Tuning a minibinder against a Bacillaceae sporulation protein

The target is a sporulation protein from Bacillaceae, or possibly one domain of it.

Target sequence: MFKKCLHLLKIGSTNVDLVLDAYEYKSGELVTGYFEIKGGKLNQKIKRLECDLILKDTNTKKKQGIESATTILMTKTINSSEVTKIPFKYIIPTELQSTSKDFIYLFQTKIIFHDNLRDMDYDEIKICS

Starting binder sequence: QDAEERYQALIALAQKLEEYARENLGEQVIFTPEPEAENEEEAVEDIYYLIAEFILVILEKLQ

In silico complex, binder last:
């Protein structure tokens, strides 16, 4: 749904997506997967990737950062139509509450380019005790 | 060559910065320099810019 604004998001922009090996975890568990970066219409130089663990209140819809999961500093130029994958791993904090009907956990992934353009993606996960 | 020595020193510094962030700040920050730089001087410049970016990222997280 968030990616349905295609005319605005597709003009010269590179896409990022986080692909996880699983979407349900226990606190303290290792999350593994990869970032998939697909080149847009123009070549773009990547400055960094940021991935944050976010808490979203299901009633108010407010999002609040829990912590940074990873920051990847890079100098790669991604070419038009190129696809590249970057490993992701992150250990879920041990003190987190299990997912409930009142809140959900998201990974928020941002790709930042040298020209200050950005792309963003959200991926929901479930934390069980 | 002088560029090669500088590159290796900067790579070693980057590794220490990664370790410092993880151990002292609880932050996972990973350096991924361009593997196919055209020459040694460009490789040095690339890692130099990544170290500068690391500093800016960390300062932003500390505020």
């Amino acid at each position: 749904m968030f990616k349905k604004c295609l005319h605005l998001l597709k003009i010269g922009s590179t896409n990022v997506d986080l692909v996880l090996d699983a979407y349900e975890y226990k606190s303290g568990e290792l999350v593994t997967g990869y970032f998939e970066i697909k080149g847009g219409k123009l070549n773009q130089k990547i400055k960094r990737l940021e991935c944050d663990l976010i808490l979203k209140d299901t009633n108010t819809k407010k999002k609040q950062g829990i912590e940074s999961a990873t920051t990847i500093l890079m100098t790669k130029t991604i070419n038009s139509s190129e696809v590249t994958k970057i490993p992701f791993k992150y250990i879920i904090p041990t003190e987190l509450q299990s997912t409930s009907k009142d809140f959900i956990y998201l990974f928020q992934t941002k790709i930042i380019f040298h020209d200050n353009l950005r792309d963003m993606d959200y991926d929901e996960i479930k934390i069980c005790s | 060559q002088d560029a090669e020595e500088r590159y290796q020193a900067l790579i070693a510094l980057a590794q220490k910065l990664e370790e410092y962030a993880r151990e002292n700040l609880g932050e996972q920050v990973i350096f991924t320099p361009e593997p196919e730089a055209e020459n040694e001087e460009e490789a040095v410049e690339d890692i130099y810019y990544l170290i500068a970016e690391f500093i800016l990222v960390i300062l932003e997280k500390l505020q």

All structures and binding effects described here are computed predictions, not experimental findings.

The first trial changes binder Phe31 to Asp and Glu53 to Lys, and if tested, this variant should fall far behind the starting design. Phe31, on the binder's strand, originally rests against target Leu73, while Glu53, on its second helix, lies against target Lys47 and forms a salt bridge with Arg48. The variant has no reliable bound pose. A carboxylate beside a leucine and a positive charge beside basic residues could each be responsible. The starting sequence remains the working design.

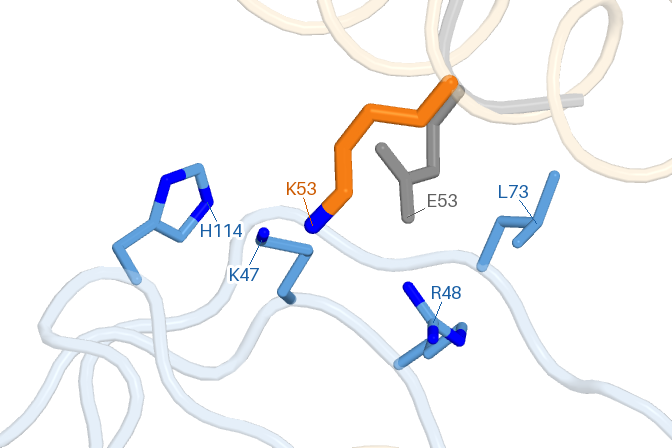
Glu53 to Lys, with the variant laid onto the earlier pose, showing the old side chain in gray, the new one in orange, and target Lys47, Arg48, Leu73 and His114 in blue. The close-ups each come from a single predicted structure, whose polar contacts are dashed; the text goes by what most predictions agree on, which may be fewer bonds.

For binder Asp46 to Tyr with Phe54 to Tyr, the prediction is a large loss in affinity. In the working design, these helix residues lie against target Thr75 and Leu73, respectively. The mutated binder cannot be placed with confidence. Crowding at position 46 or a poorly accommodated hydroxyl at position 54 is plausible, but the trial does not separate them.

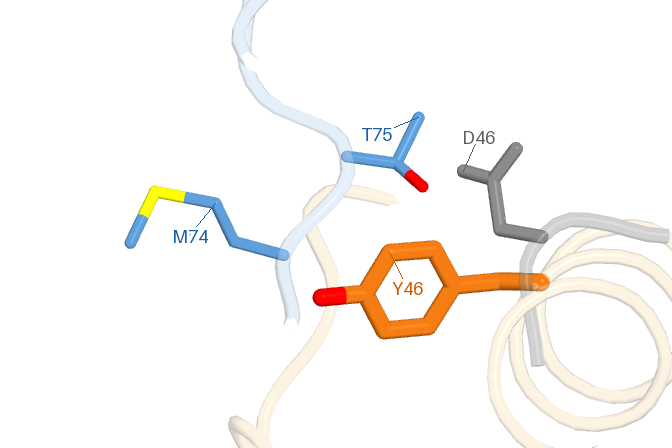
Asp46 to Tyr, shown with target Met74 and Thr75.

As for Val29 to Ile, the binder is predicted to end up binding less well. Either side chain reaches from the strand to target Thr71 and Leu73, but the variant loses a hydrogen bond elsewhere, between binder Lys61 and target Ser68. The extra carbon finds no new partner and may shift how the binder sits. Valine stays.

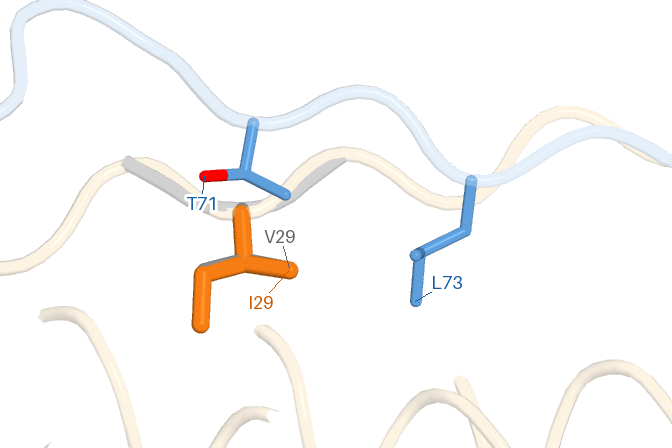
Val29 to Ile, beside target Thr71 and Leu73.

If binder Ile30 to His is tested, it should trail the working design by a wide margin. Histidine keeps the backbone hydrogen bonds to target Thr71 and Leu73 but gives up isoleucine's packing against target Ile72. Binder Gln28 also loses its hydrogen bonds to target Thr70 and the backbone of Ala69 and Lys89. Strand pairing alone thus seems insufficient, and a nonpolar side chain here probably helps seat the neighboring residues.

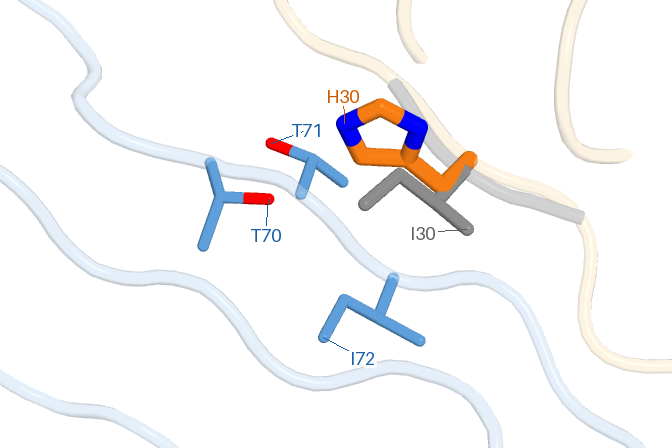
Ile30 to His, with target Thr70, Thr71 and Ile72.

The computed verdict on binder Glu53 to Asp is a steep drop in affinity. Aspartate retains the contact with target Lys47 and the salt bridge to Arg48, and it adds a contact with target Leu73. The side chain is shorter by a methylene, but the contacts do not explain the loss. Glutamate is retained.

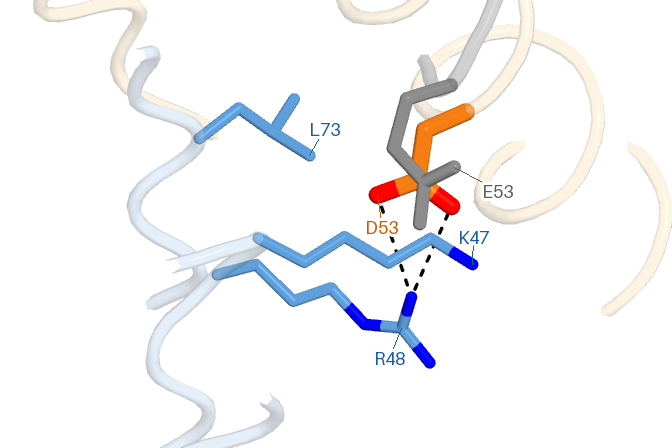
Glu53 to Asp, with target Lys47, Arg48 and Leu73.

With Pro33 to Leu and Glu53 to Trp, the binder is expected to bind far more weakly. Pro33 is a loop residue that only grazes target Thr75, whereas Glu53 pairs with target Arg48. No dependable pose emerges for the variant. Tryptophan cannot supply that salt bridge, and removing proline may loosen the loop, so either mutation could contribute.

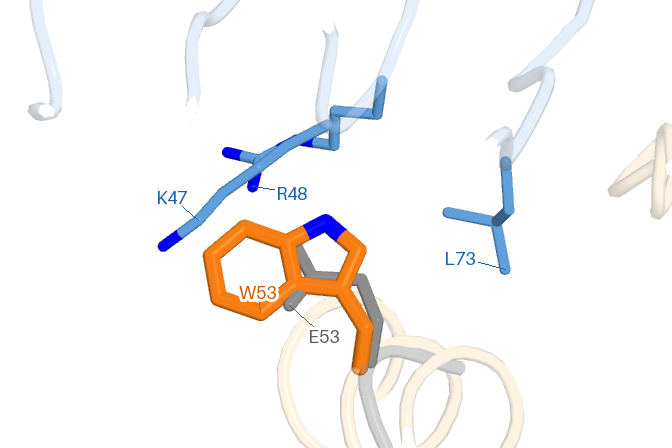
Glu53 to Trp, with target Lys47, Arg48 and Leu73.

Put to the test, binder Gln28 to Glu should come out far behind the working design. Gln28 pairs its backbone with target Thr71, lies against Thr70, and hydrogen bonds to Thr70 and the backbone of Ala69 and Lys89. With glutamate, the binder's placement becomes uncertain. The side chains have nearly the same shape, but only the amide can donate hydrogen bonds to backbone carbonyls, which suggests that this site needs a donor.

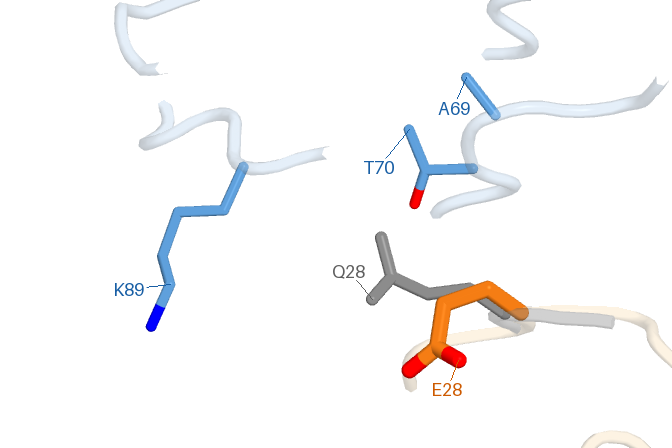
Gln28 to Glu, among target Ala69, Thr70 and Lys89.

For binder Tyr49 to Glu with Leu50 to Met, the prediction is a gain in affinity. Tyr49, on the second helix, has no lasting contact with the target, while Glu49 forms a salt bridge with target Lys45. Met50 keeps leucine's contacts with target Leu73 and Met74 but not Thr75. Elsewhere, binder Thr32 gains a hydrogen bond to the backbone of target Leu73, binder Glu53 now touches that leucine, and the backbone of binder Glu34 loses its hydrogen bond to target Thr75. The new charge pair and methionine's flexibility may both help. The mutations enter the working design together.

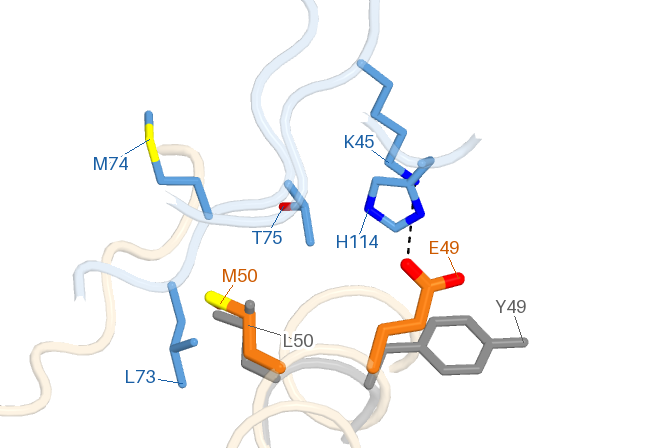
Leu50 to Met and Tyr49 to Glu, with target Lys45, Leu73, Met74, Thr75 and His114.

As for Glu34 to Asn, the binder is modelled to bind about as well as before. This loop position brushes target Lys76 as glutamate, and Thr75 as well as asparagine. Binder Glu36 gains a salt bridge with target Lys76 but also approaches target Glu82, so attraction and repulsion may cancel. The mutation is not kept.

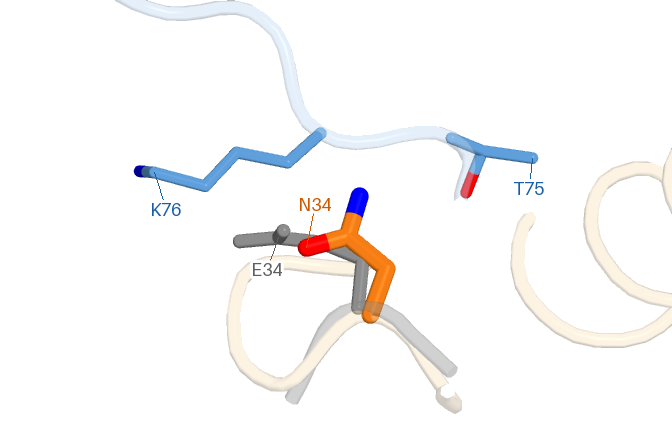
Glu34 to Asn, near target Thr75 and Lys76.

If binder Thr32 to Asn and Glu53 to Asp are tested together, they should leave the variant far behind the working design. Thr32, just past the strand, hydrogen bonds to the backbone of target Leu73, and Glu53 meets target Lys47, Arg48 and Leu73. The variant finds no convincing pose. Losing threonine's branched shape and hydroxyl may unsettle the end of the strand, though the shorter acid could share the blame.

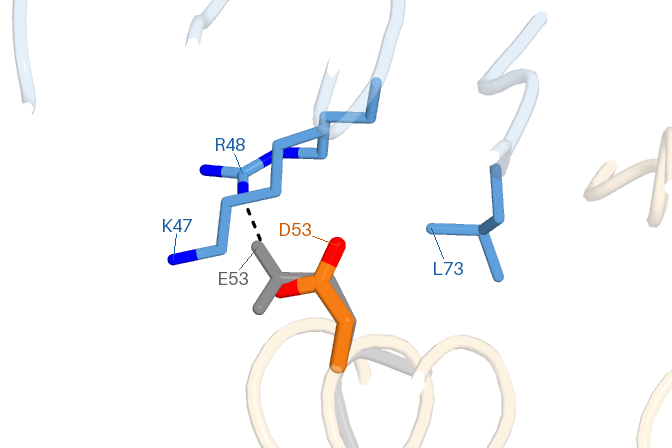
Glu53 to Asp in the double mutant, with target Lys47, Arg48 and Leu73.

The forecast for binder Glu53 to Asp alone, now in a design carrying Glu49 and Met50, is no real difference in affinity. Aspartate keeps the contact with target Lys47 and the bridge to Arg48 while letting go of Leu73. The same mutation carries a heavy predicted cost in the starting design, so its effect depends on its surroundings. Perhaps the altered helix relies less on this position. The working design keeps Glu53.

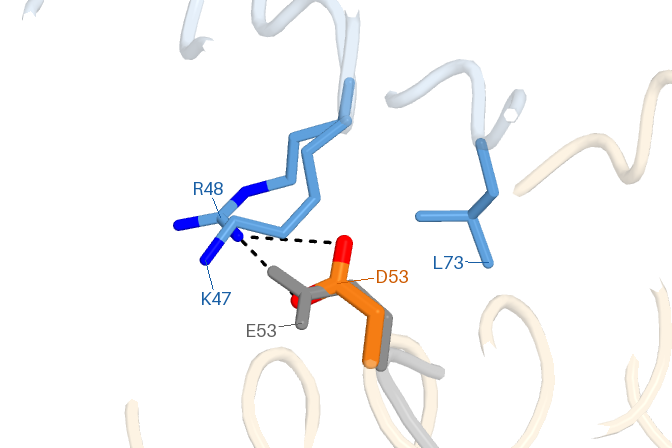
Glu53 to Asp alone, with target Lys47, Arg48 and Leu73.

With Thr32 to Ile and Glu53 to Lys, the binder ends up with much weaker predicted binding. Isoleucine lacks the hydroxyl that threonine can offer the backbone of target Leu73, and lysine brings a like charge to target Lys47 and Arg48. Both are plausible liabilities, but there is no trustworthy pose in which to examine them.

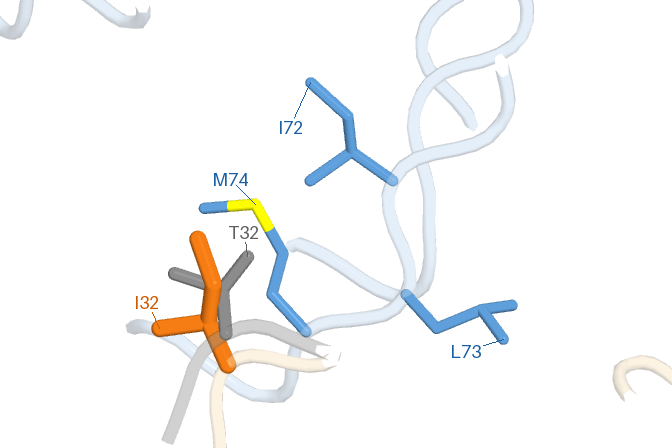
Thr32 to Ile, with target Ile72, Leu73 and Met74.

A test of binder Glu27 to Asp with Met50 to Tyr should put the variant far below the working design. Glu27, in a loop, only skims target Ser68, whereas Met50 fits against target Leu73 and Met74. The variant's bound arrangement is unresolved. A rigid ring may not fit where a flexible chain does, although neither mutation is tried alone.

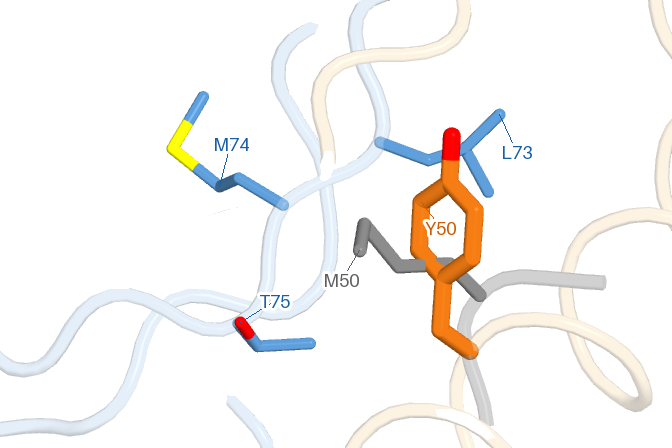
Met50 to Tyr, with target Leu73, Met74 and Thr75.

For binder Glu38 to Lys, the expectation is a gain in affinity. Glutamate at this loop position makes no persistent contact, and lysine only just reaches target Thr75, so direct contacts do not account for the gain. Reversing a charge in a very acidic stretch of the binder might ease internal repulsion. Lys38 joins Glu49 and Met50 in the working design.

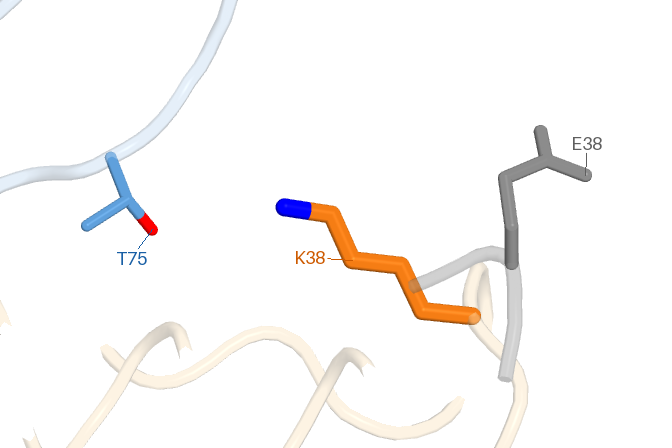
Glu38 to Lys, shown with target Thr75.

As for Glu27 to Asn with Val57 to Ala, the binder is predicted to bind far less well. Position 27 stays in marginal contact with target Ser68. On the helix, Val57 meets target Arg48 and Thr71, but alanine reaches only Arg48, and binder Val29 also loses its hold on Thr71. New salt bridges join binder Glu53 to target Lys47 and binder Glu60 to target Arg48. One reading is that added charge pairs cannot replace the packing around target Thr71, though an effect of Asn27 is not excluded.

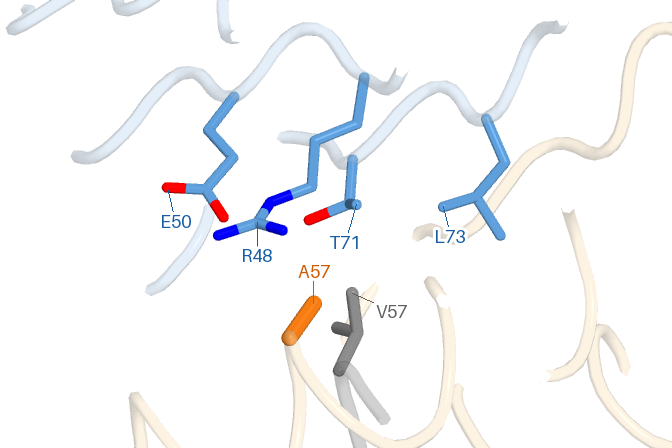
Val57 to Ala, with target Arg48, Glu50, Thr71 and Leu73.

If binder Ile30 to Ala and Asp46 to Asn are tested, the variant should lag far behind the working design. Alanine preserves the strand pairing but no longer touches target Ile72, and binder Gln28 loses its hydrogen bonds to target Thr70 and the Lys89 backbone. Asn46 still lies against target Thr75, now joined by binder Met50, but lacks the hydrogen bond that Asp46 makes there. The resemblance to the histidine trial points toward position 30, without clearing Asn46.

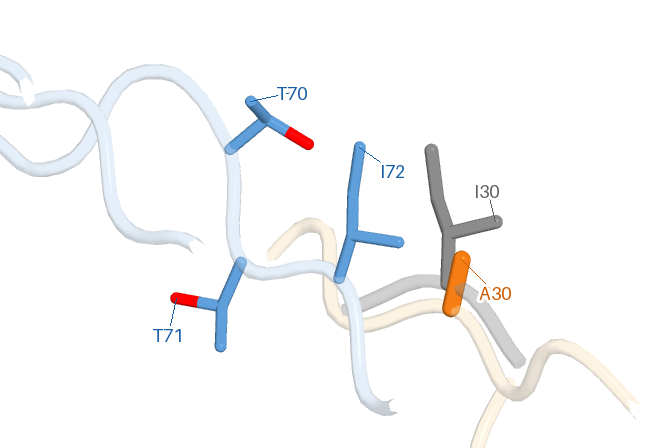
Ile30 to Ala, with target Thr70, Thr71 and Ile72.

The prediction for binder Lys38 to Phe with Phe54 to Val is a severe loss in affinity. Lys38 has only a glancing contact with target Thr75, while Phe54 leans on target Leu73. The variant cannot be positioned reliably. Valine may be too short to cover the leucine, and phenylalanine may suit the polar loop poorly. Neither mutation is adopted.

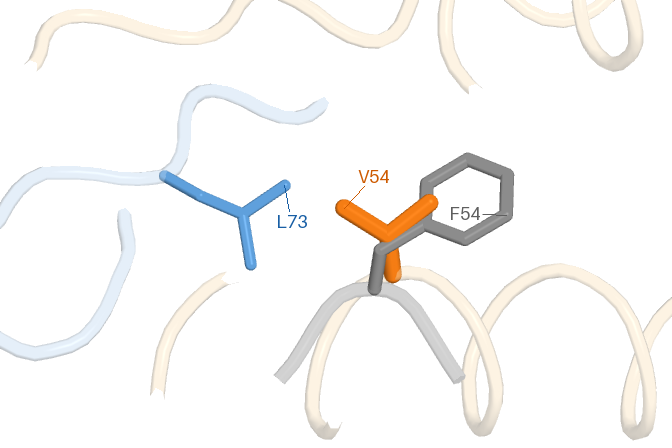
Phe54 to Val, beside target Leu73.

The best design overall carries Glu38 to Lys, Tyr49 to Glu and Leu50 to Met. It is predicted to bind far better than the starting design, and its interface is modelled with confidence.

Final binder sequence: QDAEERYQALIALAQKLEEYARENLGEQVIFTPEPEAKNEEEAVEDIYEMIAEFILVILEKLQ

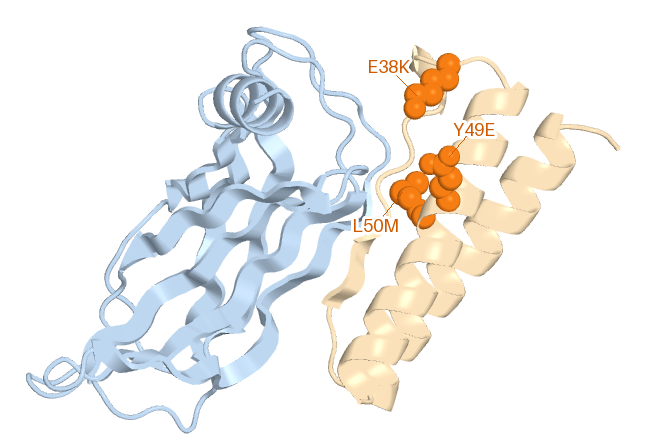
The final complex, with the target in pale blue, the binder in pale orange, and side chains that differ from the start as orange spheres.

The predictions favor a binder that pairs a strand with the target backbone at Thr71 and Leu73 and supports that pairing with well-fitted side chains. Along this binder segment, they favor an amide at Gln28 for hydrogen bonding, a compact valine at position 29, isoleucine at position 30 against target Ile72, and threonine at position 32. Target Leu73 is the center of a nonpolar cluster that includes binder Val29, Phe31, Met50 and Phe54, with binder Val57 covering target Thr71 nearby. Around this cluster, acidic helix residues suit the target: binder Glu49 for Lys45, Glu53 for Lys47 and Arg48, and Asp46 for Thr75. Lysine is preferred to glutamate at binder position 38, for reasons the contacts leave open.

The predictions argue against an acid at binder position 28, extra bulk at 29, and histidine or alanine at 30. Shortening Glu53 is tolerated only in the design with Glu49 and Met50, and brings no gain. Variants with lysine or tryptophan at 53, tyrosine at 46, 50 or 54, smaller residues at 54 or 57, or replacements for Phe31 or Thr32 also fare poorly. Those warnings, like the one for alanine at 30, rest on paired mutations and are less certain for any single position.